# Reshaping a nanobody against a TubC docking domain

The site on this TubC N-terminal docking domain-containing protein from Aquabacterium sp. posed a mixed chemical problem. A loop offered hydrophobic side chains and exposed backbone, while the nearby helices mingled small, polar and charged residues. A binder had to cover the greasy parts without leaving polar groups stranded. Every structure and binding outcome below came from prediction rather than experiment.

Target sequence: MDDFFALPAFKPQDALVNLRRQLRELKLTERAGGELVRFELAGDTVVELKAEADAIAARIARRPARTPEWDSRRIASSADLRAFADDAKKRVSRWAEDRD

Starting nanobody: QVQLVESGGGSVQAGGSLRLSCAASGRTSSLLYMAWFRQAPGKERENVAVIELALDSTYYAESVKGRFTISRDNAKNTVYLQMNSLKPEDTAVYYCAATDYEPTTRIGRKDFDYWGQGTQVTVSS

Structure prediction before any mutation:
């Protein structure tokens, strides 16, 4: 007997709501306007997110700066979402240790 | 690797409640789904509830809908099964399961690579 649950397709808008919650839990300051969502650490933008038709276009700073170097990511699955959120947690934690 | 440890099993009268816990340790950051399965004596292991860890989407077997709730605590990598209105038919060994595999259209028993040792739940009439 095959015992399964059906899975829905990836919905970028639902994923964006979830990701924004996770980023706020990292004590980043959300700045939303229009289609672009920004998250700041001590006044520096460190994450930018934009929902598209089938994905979230994301980028994350290599380190906080007024004009940082960016790593670009495409979030099109639950695996992509979790990887991005975990990467953000690691970076924020590392940046906090560097300020000690 | 990932290790899963269940707790919270025990004996309860019909109509009662129990809450199971599953603590995950090891390389948990890559996990995508966690689940509860159960196995009654002489029966095959069956899916009870699944939680998708990125979006907190939940799925339940028809036999437990409205009575059981799967949830989680991100800070502790712990998944719970709240079991209310328990029936003798719920008597089984309950297993926690997890996977870091991304299924596409459906998720079932064969998609889970990590399993706990199980915890006994006994519901007397």
């Amino acid at each position: 007997m095959d015992d399964f649950f059906a899975l829905p397709a990836f919905k970028p808008q639902d994923a964006l709501v979830n990701l924004r919650r996770q980023l706020r839990e990292l004590k980043l300051t959300e700045r939303a306007g229009g289609e672009l969502v920004r998250f700041e650490l001590a006044g520096d933008t460190v994450v930018e997110l934009k929902a598209e038709a089938d994905a979230i276009a994301a980028r994350i700073a290599r380190r906080p700066a007024r004009t940082p170097e960016w790593d670009s990511r495409r979030i099109a699955s639950s695996a992509d979402l979790r990887a991005f959120a975990d990467d953000a947690k690691k970076r924020v934690s590392r940046w906090a240790e560097d300020r000690d | 690797q990932v290790q899963l440890v269940e707790s919270g099993g025990g004996s309860v009268q019909a109509g009662g409640s129990l809450r199971l816990s599953c603590a995950a340790s090891g390389r948990t950051s890559s996990l995508l789904y966690m689940a509860w399965f159960r196995q009654a004596p002489g029966k095959e292991r069956e899916n009870v509830a699944v939680i998708e860890l990125a979006l907190d989407s939940t799925y339940y077997a028809e036999s437990v809908k409205g009575r059981f709730t799967i949830s989680r605590d991100n800070a502790k990598n712990t998944v719970y099964l709240q079991m209310n209105s328990l029936k003798p038919e719920d008597t089984a060994v309950y297993y926690c399961a997890a996977t870091d595999y991304e299924p596409t259209t459906r998720i079932g028993r064969k998609d889970f690579d990590y399993w706990g040792q199980g915890t006994q739940v006994t519901v007397s009439s």

Residues are numbered sequentially along each chain, not by an antibody scheme. The starting nanobody met the target's helices mainly through CDR1 and CDR2, and its loop through CDR3, part of CDR2 and framework Asn47. Each mutant was built on, and compared with, the best design so far, called the template.

## Ser30→Arg, Tyr33→Phe and Ala54→Tyr

Ser30→Arg, Tyr33→Phe and Ala54→Tyr yielded a binder predicted to grip the target more firmly, and it became the template. In CDR1, Ser30 had only grazed target Arg82. Arg30 lay against it despite their like charges, hydrogen-bonded to it through the backbone and formed a salt bridge with target Asp86, while binder Ser29 and Leu31 lost their bonds to Arg82. Phe33, like the tyrosine, covered target Leu7.

In CDR2, Tyr54 kept the backbone bond to target Asn18 and the contact with Leu81, but exchanged Ser78 for Arg82. Aromatic rings suit arginine's flat, charged end, although no substitution could be credited alone.

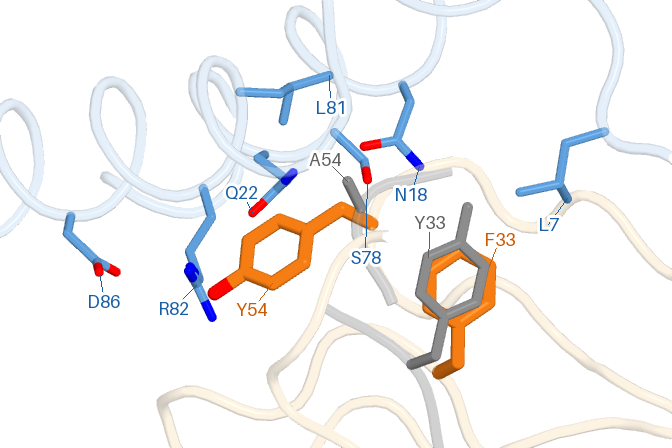
Ala54→Tyr and Tyr33→Phe, with old side chains gray, new ones orange, and target residues, including Leu7, Asn18 and Arg82, blue. Here and below, any dashes link polar atoms that lie close in one sampled model; the text counts only contacts that most of the models share.

## Leu32→Met

After Leu32→Met, the binder showed a predicted loss in affinity relative to the template. Leu32 in CDR1 had rested against target Ser78, Ala79 and Arg82. The mutant could not be placed reliably, so any preference for leucine's compact, branched shape remained an inference.

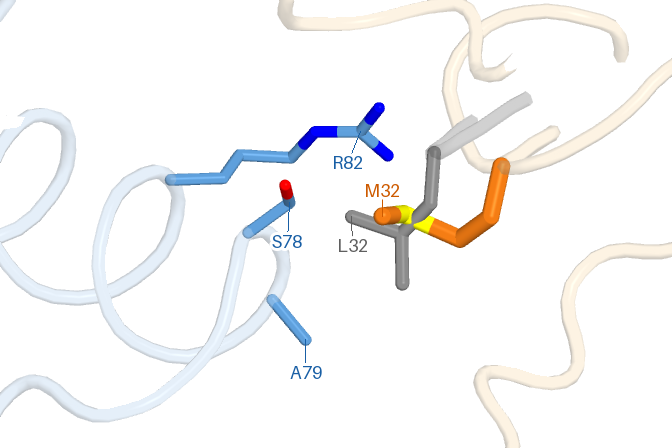
Leu32→Met beside target Ser78, Ala79 and Arg82.

## Thr105→Ile

Benchmarked against the template, Thr105→Ile ranked about equally for predicted binding and was not kept. Both residues at this CDR3 position bonded backbone to backbone with target Leu7, which probably explained why the hydroxyl was dispensable.

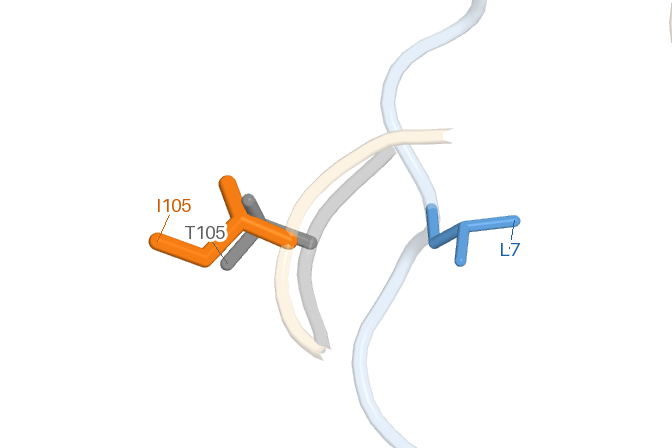
Thr105→Ile beside target Leu7.

## Tyr59→Thr

The mutant carrying Tyr59→Thr roughly matched the template in modelled binding, and tyrosine stayed. In CDR2, its ring had spanned target Phe5, Leu7 and Pro8, whereas threonine reached only Phe5. Binder Asn47 lost its backbone bond to target Asp3, but binder Ile107 gained contact with Phe5, perhaps compensating.

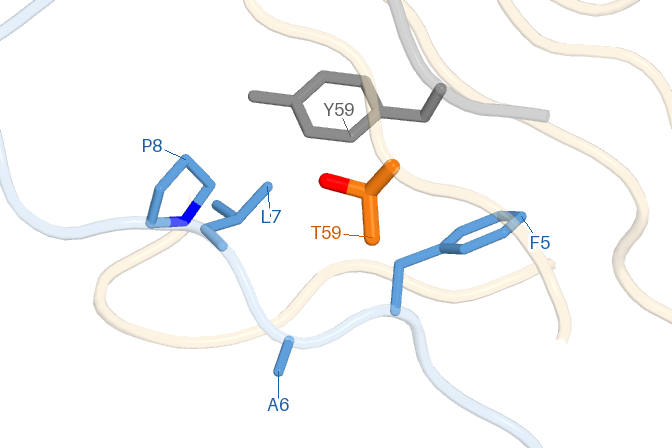
Tyr59→Thr beside target Phe5, Leu7 and Pro8.

## Arg30→Gly and Tyr54→Ala

With Arg30→Gly and Tyr54→Ala, predicted binding was judged worse than the template's. Gly30 made no lasting contact, giving up target Arg82 and Asp86. Ala54 touched target Ser78 but lost Asn18, Leu81 and Arg82. At least one of the large side chains therefore seemed useful against the helices.

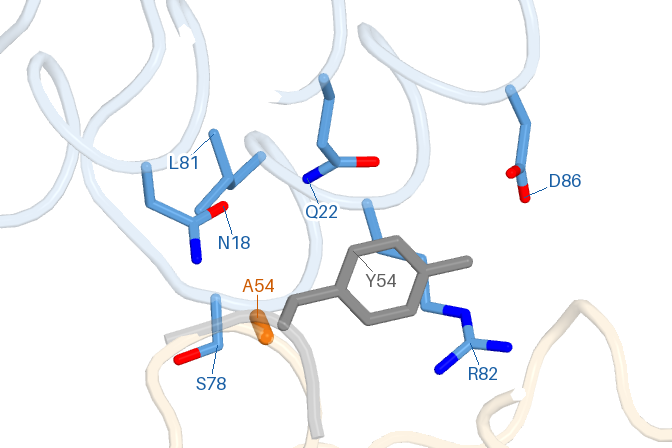
Tyr54→Ala near target Asn18, Ser78, Leu81 and Arg82.

## Gly108→Phe

Given Gly108→Phe, computed binding dropped. The CDR3 glycine had brushed target Asp3 and Phe4, while the new ring lay against Asp2 and Phe4. Binder Asn47 and Ile107 also gained packing, but Asn47's backbone bond to Asp3 and binder Arg30's salt bridge disappeared. The added bulk may have shifted the whole fit.

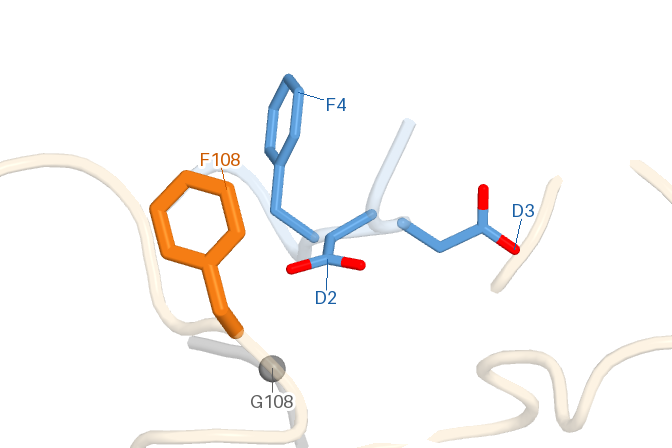
Gly108→Phe beside target Asp2, Asp3 and Phe4.

## Val50→Met

Val50→Met yielded a binder expected to hold the target more tightly, and it became the template. Both CDR2 residues touched target Phe5, but methionine's longer, flexible, sulfur-bearing chain plausibly fitted the ring better. Nearby, binder Asn47 gained packing against target Asp3 and a hydrogen bond to its backbone.

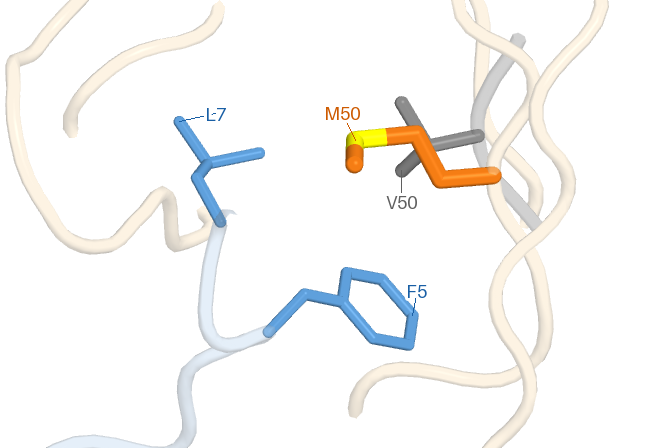
Val50→Met beside target Phe5 and Leu7.

## Tyr54→Arg and Gly108→Asn

After Tyr54→Arg and Gly108→Asn, the binder showed a large predicted loss in affinity. No dependable pose emerged. Arg54 might have been repelled by target Arg82, where the ring had rested, or Asn108 might have crowded Asp3 and Phe4 in the target's loop.

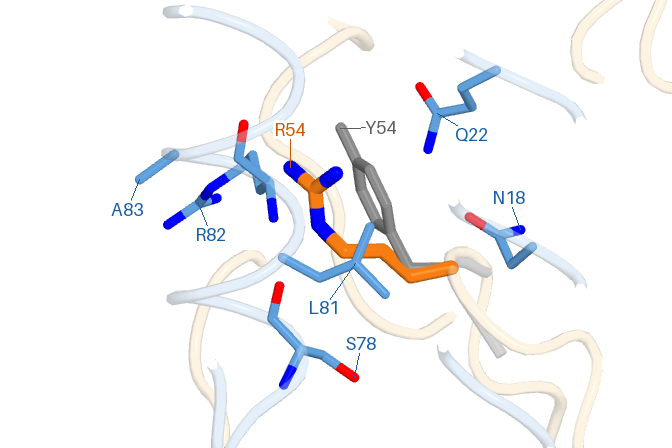
Tyr54→Arg, laid onto the earlier design's pose, near target Asn18, Leu81 and Arg82.

## Glu52→Gln and Asp113→Gln

Set against the template, the Glu52→Gln and Asp113→Gln mutant ranked higher for predicted binding and replaced it. Gln52 in CDR2 preserved the hydrogen bond to target Ser78, and binder Glu102 gained one to that serine. Position 113 in CDR3 made no persistent contact before or after. A neutral amide costs less to bury than a carboxylate, which may have helped at 52, but the substitutions were never separated.

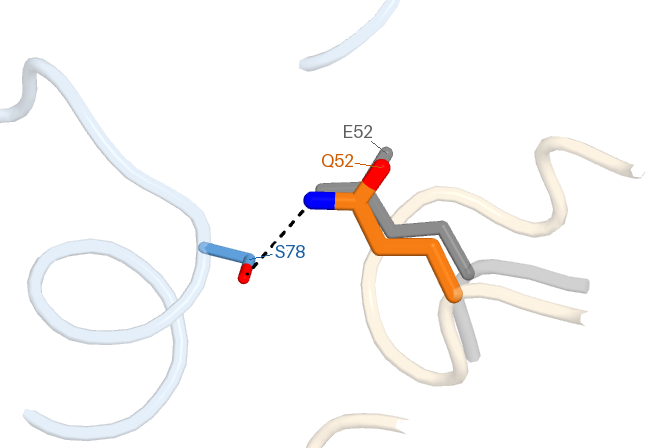
Glu52→Gln beside target Ser78.

## Pro103→Ile

The binder carrying Pro103→Ile fell far short of the template in modelled binding. Isoleucine still touched target Leu7, and binder Lys110 reached target Asp2. However, binder Glu102 lost its packing on target Ser78 and its bond to that residue's backbone. Proline's rigidity had probably held its CDR3 neighbour in place.

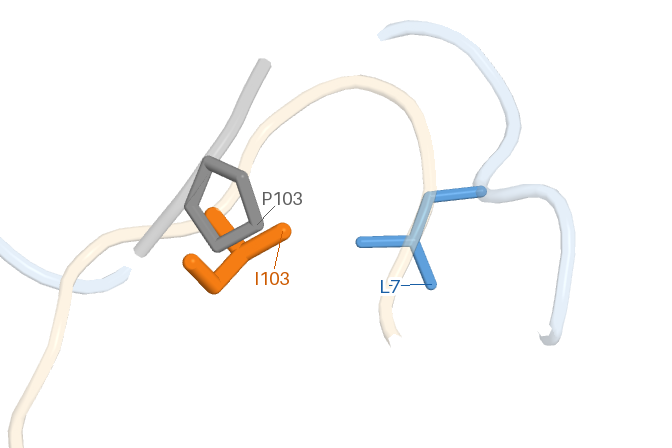
Pro103→Ile beside target Leu7.

## Leu32→Tyr, Thr104→Ile and Gly108→Val

With Leu32→Tyr, Thr104→Ile and Gly108→Val, predicted binding was judged far worse. Leu32 had lain against target Ala79 and Arg82, while Thr104 had skimmed Leu7 and Gly108 had skimmed Asp3 and Phe4. Without a trustworthy pose the cause was unclear, though lone substitutions at 32 and 108 had already fared poorly.

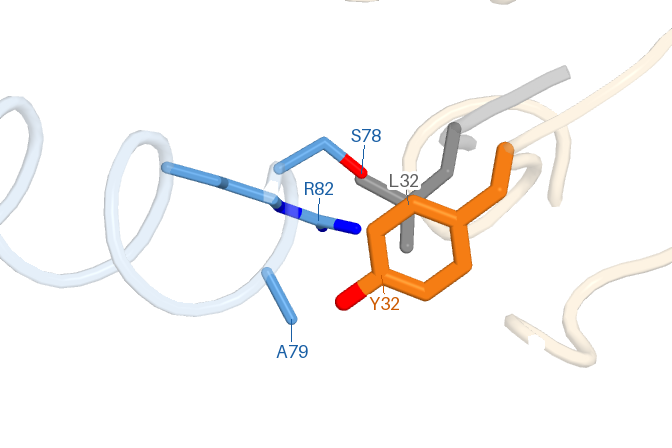
Leu32→Tyr beside target Ser78, Ala79 and Arg82.

## Thr105→His

Given Thr105→His, computed binding stayed about level, and threonine was retained. Histidine, like isoleucine before it, preserved the backbone pairing with target Leu7. This position appeared to contribute through its main chain.

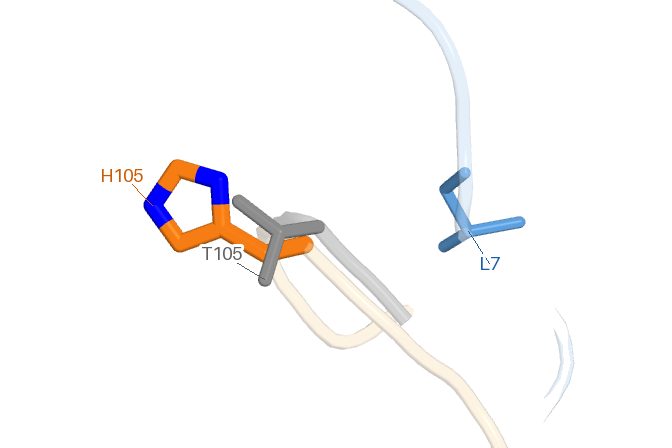
Thr105→His beside target Leu7.

## Tyr59→Ala and Ile107→Pro

Tyr59→Ala and Ile107→Pro yielded a binder predicted to grip less firmly than the template. Ala59 kept target Phe5 but lost Pro8. Pro107 in CDR3 retained the backbone bond to Phe5 and the contact with target Leu7, and joined binder Ala35 and Phe37 in packing against Phe5.

Elsewhere, binder Asp56 lost its salt bridge to target Arg21, Glu102 a bond to target Ser78, and Pro103 its hold on Leu7. Since threonine had been tolerated at 59, proline was suspect, but alanine could not be cleared.

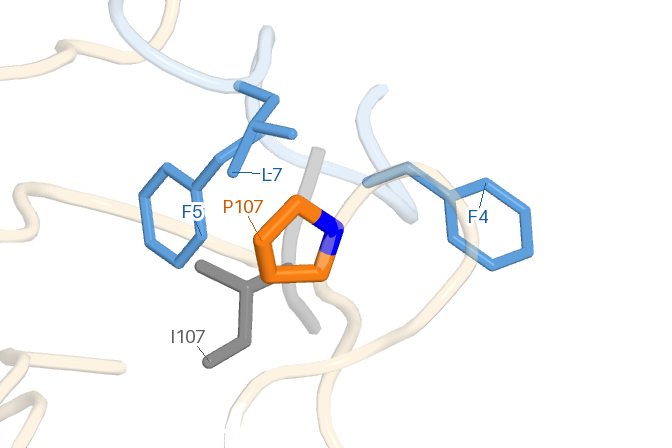
Ile107→Pro beside target Phe4, Phe5 and Leu7.

## Tyr54→Met and Leu55→Ile

After Tyr54→Met and Leu55→Ile, predicted affinity fell far below the template's. Met54 kept target Asn18 and Arg82 and added Ser78 and Leu81. In contrast, Leu55 had nestled against target Ala15 and Ser78, whereas Ile55 only grazed Ala15 and Leu81. Binder Arg30 and Leu32 also lost their hold on Arg82, though Ser29 regained its bond. Either losing the ring or moving the side-chain branch may have unsettled the fit.

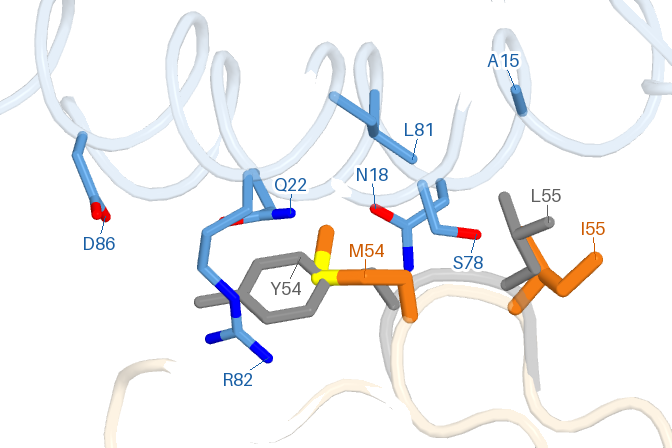
Tyr54→Met and Leu55→Ile near target Ala15, Asn18, Ser78 and Arg82.

## Arg106→Glu

Compared with the template, Arg106→Glu ranked lower for predicted binding. Both CDR3 residues lay against target Phe4, so the contacts alone gave no explanation. Glutamate may have forfeited an attraction to the ring, or been repelled by the target's nearby Asp2 and Asp3.

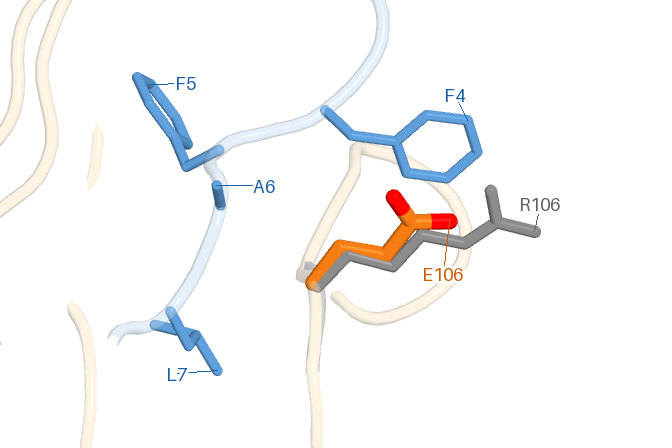
Arg106→Glu beside target Phe4 and Phe5.

## Phe33→Ile, Glu102→Thr and Arg109→Lys

The mutant carrying Phe33→Ile, Glu102→Thr and Arg109→Lys greatly underperformed the template in modelled binding. Ile33 scarcely reached target Leu7, which the ring had covered. Thr102 still bonded to target Ser78 but lost glutamate's bonds to the backbone of Ser78 and Ala79, and binder Gln52 also released Ser78. Position 109 in CDR3 merely brushed target Asp3 either way. Shorter side chains at 33 and 102 were plausible causes, though neither was tested alone.

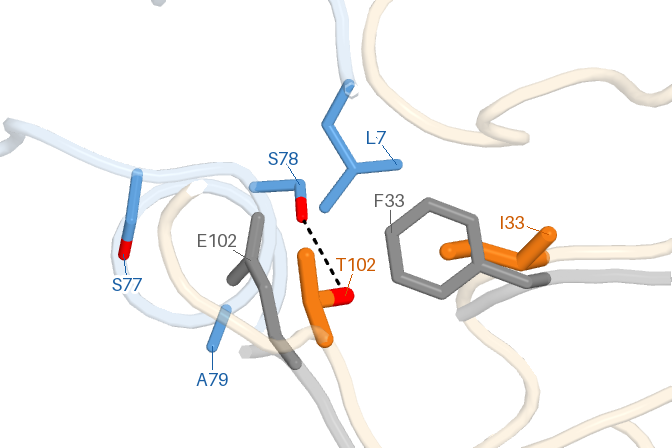
Glu102→Thr and Phe33→Ile near target Leu7, Ser78 and Ala79.

## What the target wanted

The best design carried Ser30→Arg, Tyr33→Phe, Val50→Met, Glu52→Gln, Ala54→Tyr and Asp113→Gln. Its predicted binding was far better than the starting nanobody's, with moderate confidence in the interface.

Final sequence: QVQLVESGGGSVQAGGSLRLSCAASGRTSRLLFMAWFRQAPGKERENVAMIQLYLDSTYYAESVKGRFTISRDNAKNTVYLQMNSLKPEDTAVYYCAATDYEPTTRIGRKDFQYWGQGTQVTVSS

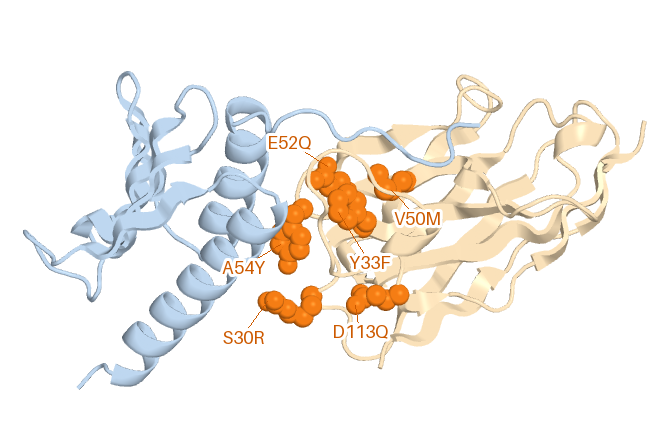
The final complex, with the target pale blue, the binder pale orange and side chains that differ from the start as orange spheres.

Along the target's loop, the predictions favored nonpolar cover: binder Met50 on Phe5, and Phe33 and rigid Pro103 on Leu7. Binder Arg106 lay on Phe4, and positions 105 and 107 paired with the loop's backbone. Positions 59 and 105 tolerated some side-chain variation.

At the helices, they favored binder Arg30, Leu32 and Tyr54 around Arg82, Leu55 against Ala15, and long hydrogen-bonding side chains, Gln52 and Glu102, at Ser78. Several of these preferences rested only on combined substitutions. The predictions argued against replacing binder Leu32 or Pro103, putting an acid at 106, or adding bulk at Gly108.